# Swap by swap: a minibinder for a biotin/lipoyl-binding carrier protein

The target was a bacterial biotin/lipoyl-binding carrier protein.

Target sequence: MTEVKAELVGNVWKITAKPGDQVAEDDVLMILESMKMEIPVTAPRAGRVSEIRVKETEVVKEGQVLVVLE

Starting minibinder: GGEEEEERERREFARYISLLVENGEELVEEMEGELSEDRLRIFKFLVREVKRFYRKRRREKSEEEIAKAFFRLYPNSARFLLRVAKRALALR

Predicted structure:
Amino acid sequence: MTEVKAELVGNVWKITAKPGDQVAEDDVLMILESMKMEIPVTAPRAGRVSEIRVKETEVVKEGQVLVVLE
Amino acid sequence: GGEEEEERERREFARYISLLVENGEELVEEMEGELSEDRLRIFKFLVREVKRFYRKRRREKSEEEIAKAFFRLYPNSARFLLRVAKRALALR
Repeated sequence: MTEVKAELVGNVWKITAKPGDQVAEDDVLMILESMKMEIPVTAPRAGRVSEIRVKETEVVKEGQVLVVLE
Repeated sequence: GGEEEEERERREFARYISLLVENGEELVEEMEGELSEDRLRIFKFLVREVKRFYRKRRREKSEEEIAKAFFRLYPNSARFLLRVAKRALALR
């Protein structure tokens, strides 16, 4: 189990991954917005998306768990 | 108008993507004290991300194709990377 965490404060702009998706390392899971810039959140390893812990428009903090991979 | 301006921005980004990929860490160091802490953290993050994006695609796509793809997906981030890279070169 791997927790994918926000590396920067921002708001969730678009969630592209869904629970059950099989992803490869570096696949984009969602895009955050910080200071008007697009911030891709990518998978740190291959795995299956177990959970998406945030919703679009939500403000997230650095270190906040966004996605759980199994 | 907007399409022509966007095309010029994409071409310019394509001219700088190799600098960002090859020398991005040096640019981050040069911009310490020149950007706010938040902007420097974002720049550092985006340098890493453009390097990853490039590596994933370089076997199959040209540098120009990769730069255009990045610009289409992340236009504001690409503009920020370009602006900072140009500023860093101007300081040299």

All structures were computer models, and every effect on binding was predicted by scoring them rather than measured.

## R52A

Replacing R52 in the binder's second helix with alanine made predicted binding far weaker than in the starting design, which remained the reference (the best so far). The arginine had only grazed the target's D26 and T42, yet without it the binder could not be placed reliably. Its charge may have suited this acidic patch, but such light contacts hardly explained the size of the loss.

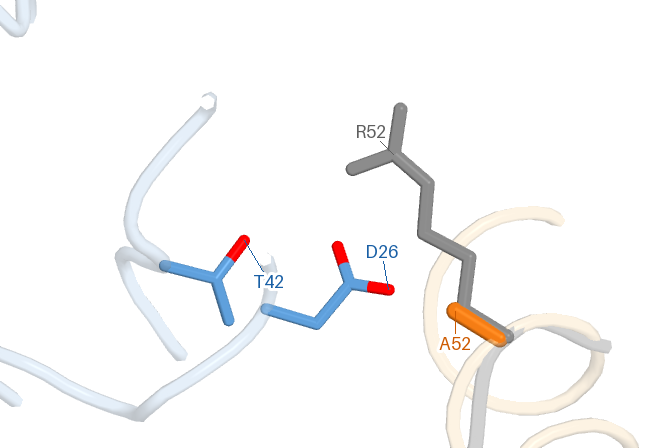
R52A overlaid on the reference near target D26 and T42, with the old side chain gray, the new one orange and target residues blue. Dashes in these pictures mark polar contacts in a single prediction; the discussion ignores those that don't recur across predictions.

## K56R

One turn along the helix, K56R left predicted binding about the same. Arginine kept the lysine's salt bridge to target D27, and also rested against D26 and hydrogen-bonded to its backbone. The added contacts brought no clear benefit, so lysine stayed.

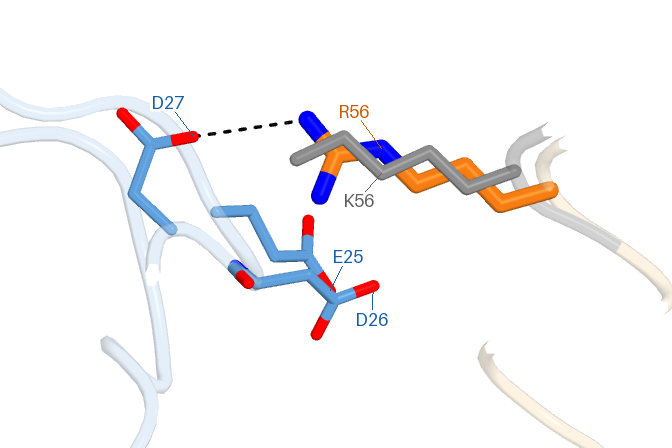
K56R beside target E25, D26 and D27.

## R41M

The design with R41M, also in helix 2, was inferior by the score and was dropped. Methionine still lay against target L8 but could not replace the salt bridge to target E62, a likely cause of the decline. Nearby, binder F45 lost touch with target L8, while binder L46 met target I39.

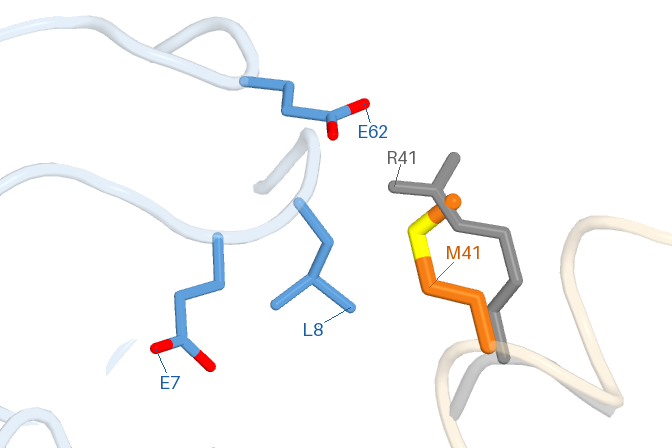
R41M with target E7, L8 and E62.

## F70W

In helix 3, F70W gave stronger predicted binding, and this design became the reference. Phenylalanine had made no consistent contact, whereas the larger tryptophan just reached target P40. Binder N76 also lost a hydrogen bond to the backbone of target K36. The bigger ring may have filled space at the interface's edge, though the contacts left the gain largely unexplained.

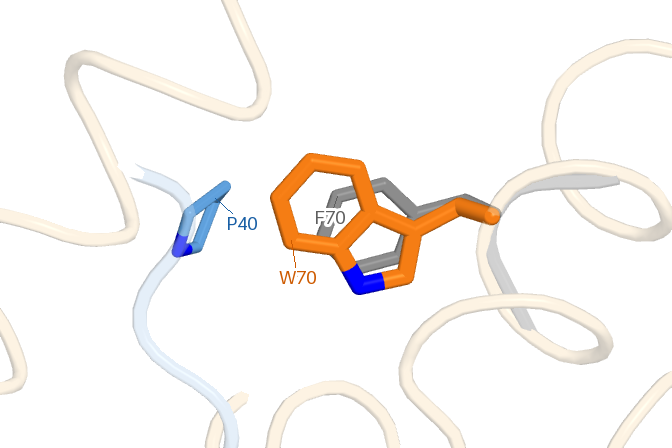
F70W near target P40.

## R52A again

Repeated on the new reference, R52A made predicted binding much weaker and was discarded. Alanine stayed marginally in reach of target D26 but not T42, and binder I42 came away from target S34. The result suggested that the arginine's charge or length mattered more than its sparse contacts implied.

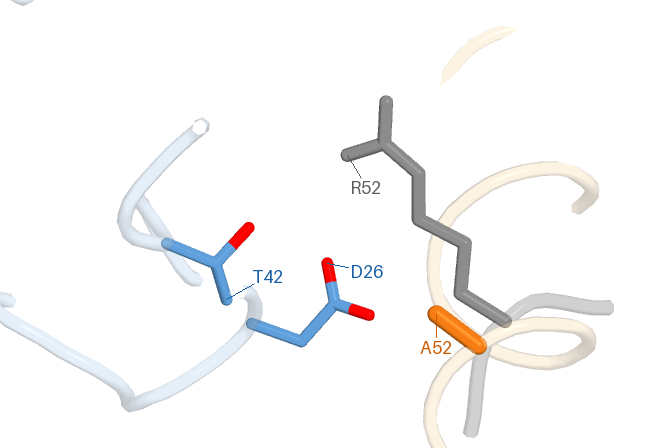
R52A beside target D26 and T42.

## S77R

Swapping S77 in helix 4 for arginine produced a far inferior design by the score. The serine's backbone had hydrogen-bonded to E38 on a target strand, and the variant yielded no trustworthy complex. So close an approach probably left no room for a long side chain. Serine was retained.

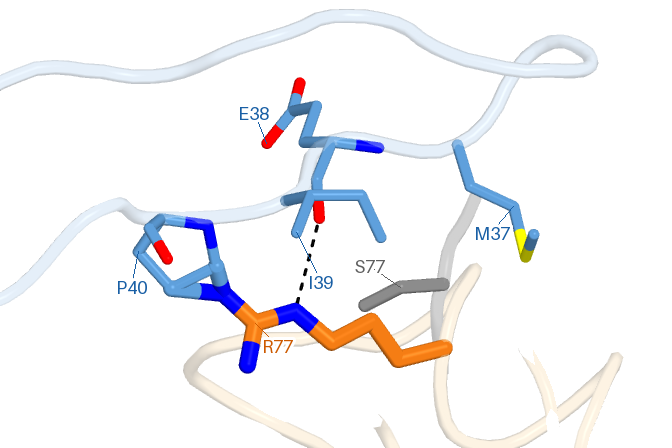
S77R with target M37, E38, I39 and P40.

## Y74A

Predicted binding weakened with Y74A, in the loop before helix 4, and the swap was not kept. The tyrosine had covered target I31, E38 and P40, but alanine reached only E38. Binder F45 and E49 lost contact with P40 too. New contacts from helix 2 to target M35, I39 and E25 apparently could not make up for the missing ring.

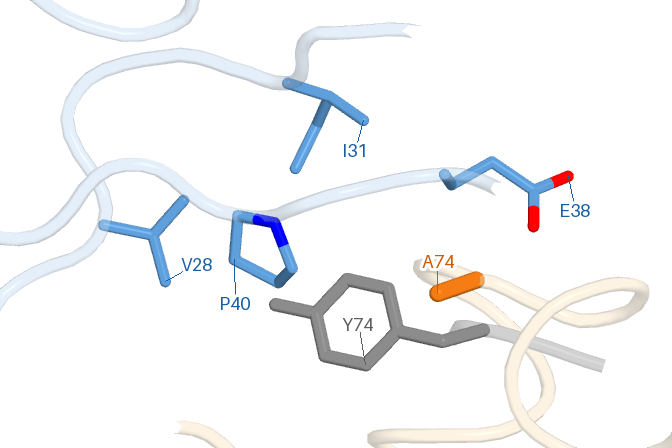
Y74A with target V28, I31, E38 and P40.

## R39E

Reversing a charge in helix 2 with R39E proved superior by the score, so the reference now carried both F70W and R39E. Old and new side chains alike leaned on target M35, while binder P75 gained contact with target E38. No new salt bridge accounted for the improvement, which may have come from a subtle change in how the binder sat.

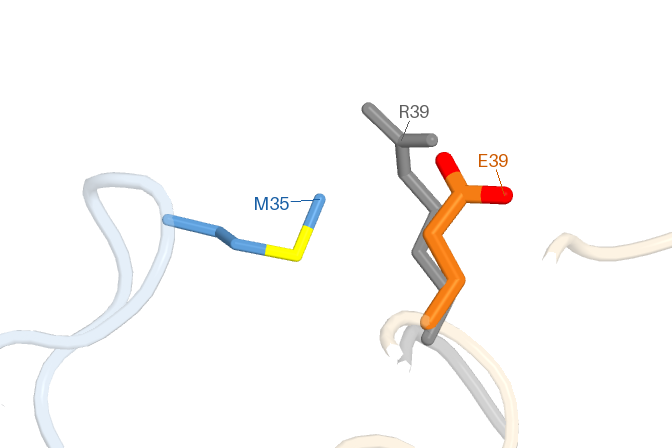
R39E against target M35.

## D38W

Next door, D38W led to weaker predicted binding and was set aside. Aspartate had only brushed target M35. Tryptophan settled against both V9 and M35 of the target, but binder E39 lost its own contact with M35. The bulky ring may have displaced a more useful interaction.

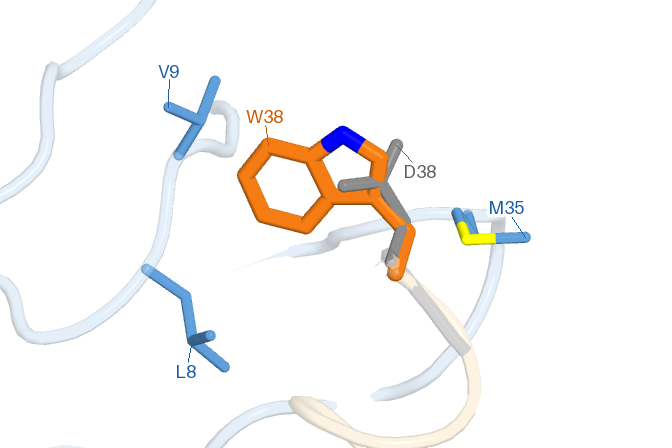
D38W with target L8, V9 and M35.

## D38E

With D38E at the same position, the score was essentially unchanged, and aspartate stayed. The longer glutamate kept the negative charge and made fuller contact with target M35. Extra contact from this position seemed to offer little.

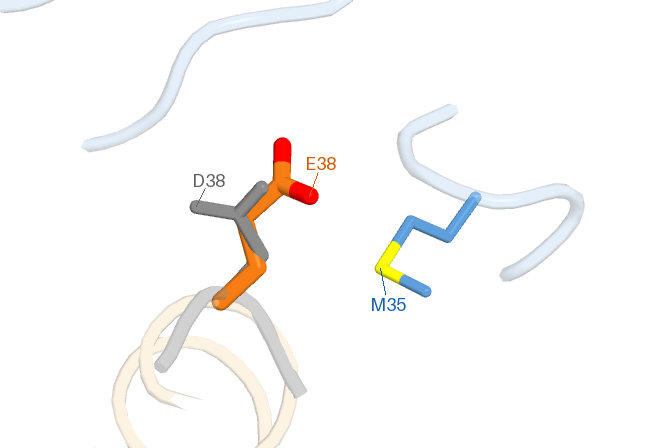
D38E beside target M35.

## N76H

The helix 4 swap N76H scored about level with the reference and was not adopted. Histidine preserved the asparagine's hydrogen bonding to target E38, including from its own backbone, and pressed against that residue as binder P75 drew away. Keeping those bonds may explain why the swap was tolerated.

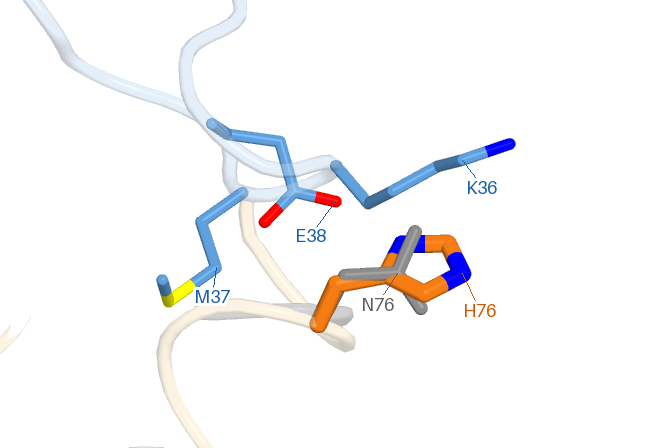
N76H with target K36, M37 and E38.

## Y74H

Back in the loop, Y74H was inferior by the score, so tyrosine remained. The smaller, more polar ring still met target E38 and P40 but missed I31, as alanine had. Binder S77 lost hydrogen bonds to target E38, binder P75 lost contact with it, and binder E49 came close to the similarly charged target E7. Tyrosine appeared to help position its neighbors.

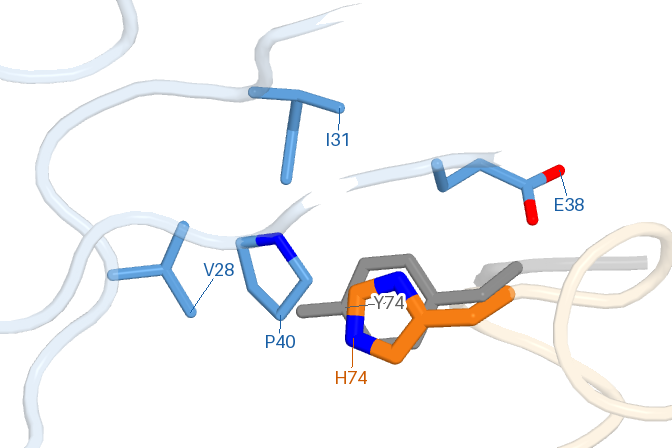
Y74H with target V28, I31, E38 and P40.

## A69R

Putting arginine into helix 3 with A69R made no real difference to predicted binding. Neither side chain engaged the target consistently, which probably explained the indifference. The reference kept alanine.

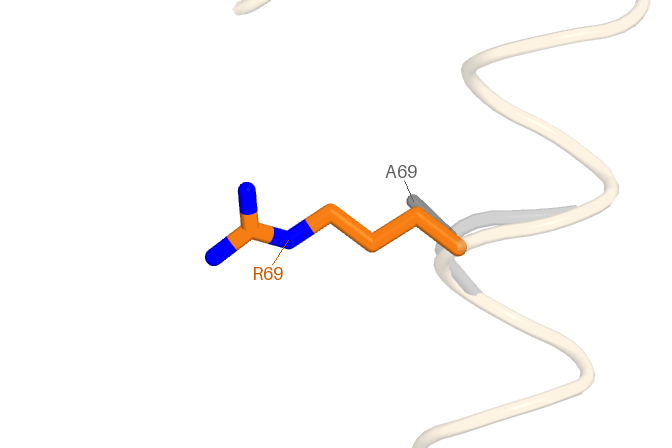
A69R, with no target residue near enough to show.

## F45D

Predicted binding was far weaker after F45D in helix 2, and the swap was rejected. Phenylalanine had nestled among target E7, L8 and I39, whereas the variant had no dependable binding arrangement. Aspartate likely failed twice over, removing a hydrophobic ring and bringing negative charge near E7.

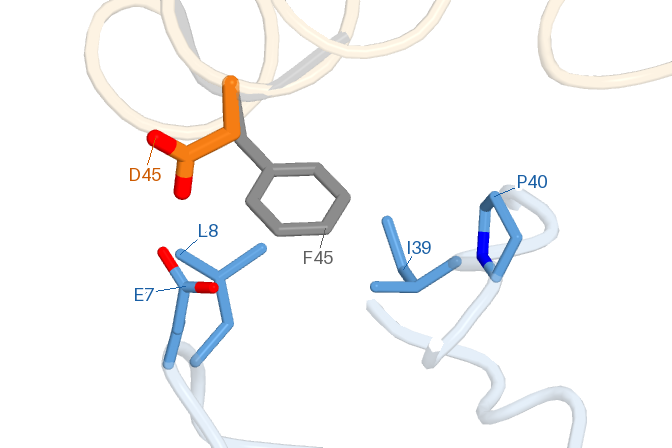
F45D overlaid on the reference, with target E7, L8, I39 and P40.

## K56R again

On the updated reference, K56R was once more neutral by the score and was left out. Here lysine only skimmed target E25, D26 and D27. Arginine formed a salt bridge with D27, lay against D26 and hydrogen-bonded to the backbones of E25 and D26. Such polar contacts may gain little because they replace interactions with water.

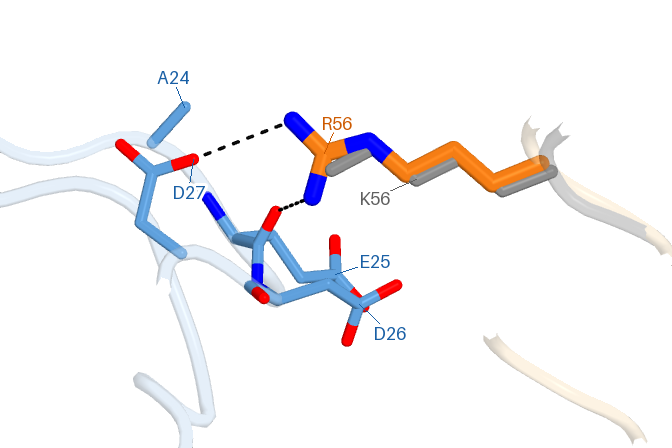
K56R with target A24, E25, D26 and D27.

## R48P

The R48P design was much inferior by the score and went no further. Arginine had formed a salt bridge with target E7, while proline made no lasting contact. Binder D38 gained contact with target M35, to no evident benefit. Proline lacks the backbone hydrogen that a helix needs, so the lost bridge and a disturbed helix 2 could both have contributed.

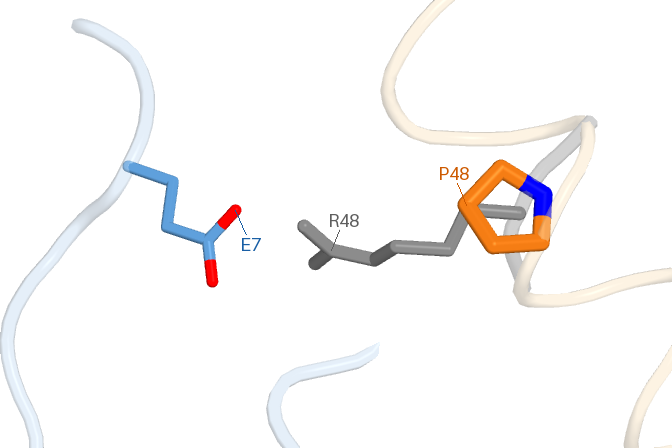
R48P near target E7.

## Y74R

Arginine in the loop, Y74R, greatly weakened predicted binding and was not carried forward. It touched target E38 but lost I31 and P40, and binder S77 again lost hydrogen bonds to E38. A flexible, charged chain seemed a poor match for this hydrophobic patch, even with an acidic residue alongside.

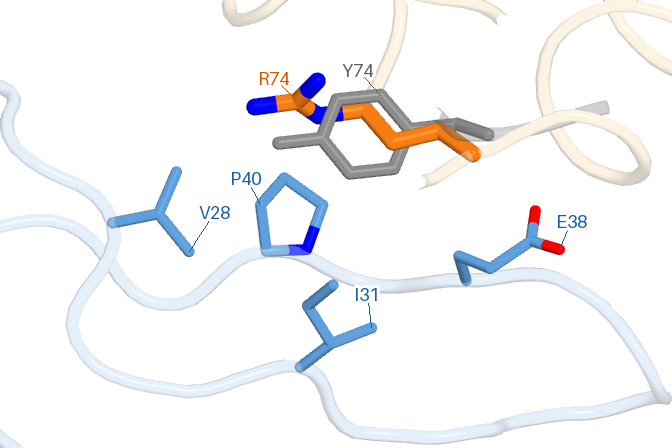
Y74R with target V28, I31, E38 and P40.

## F80I

In helix 4, F80I left predicted binding far weaker, and the reference stood. Phenylalanine had rested on target M37, and with isoleucine no reliable complex emerged. Aromatic rings pair well with methionine, and the shorter, branched side chain may have lacked the necessary reach or shape.

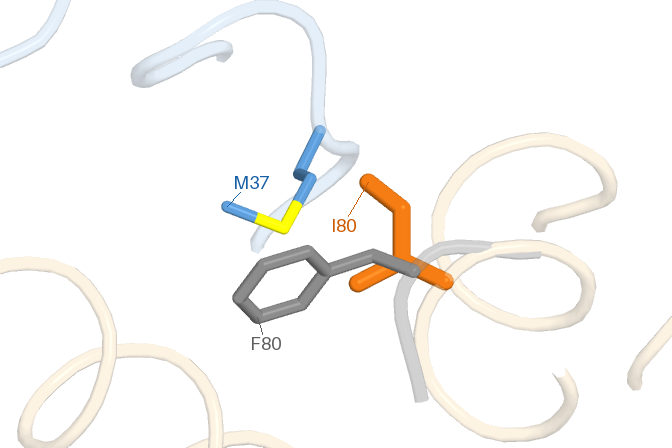
F80I beside target M37.

## The final design

The best design combined F70W and R39E. Its predicted binding was far stronger than the starting design's, and its interface was modelled with confidence.

Final sequence: GGEEEEERERREFARYISLLVENGEELVEEMEGELSEDELRIFKFLVREVKRFYRKRRREKSEEEIAKAWFRLYPNSARFLLRVAKRALALR

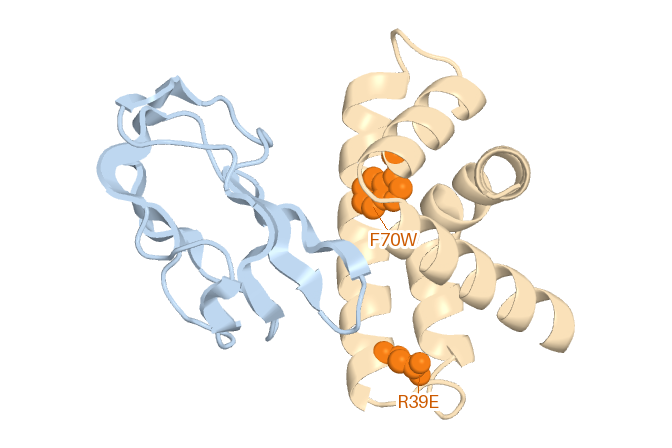
The final complex, with the target pale blue, the binder pale orange and the F70W and R39E side chains as orange spheres.

## What this target wants from a binder

The predictions favored aromatic side chains over the target's hydrophobic patches: binder F45 against L8 and I39, binder Y74 across I31 and P40, and binder F80 on M37. Binder I42 also sat among target L8, S34, M35 and M37, though it was never swapped. Target E38 was the hub for hydrogen bonds, with a small serine favored at binder position 77 and either asparagine or histidine accepted at 76.

Around that core, the predictions favored binder arginines facing acidic target residues: R41 with E62, R48 with E7 and R52 near D26. They also preferred tryptophan at binder position 70 and glutamate at 39, while the swaps at 56 and 69 made little difference.

By the score, the binder changes to avoid were shrinking or charging the aromatic residues, removing those arginines, adding a bulky side chain at 38 or 77, and placing proline within helix 2. More contacts alone did not ensure stronger predicted binding.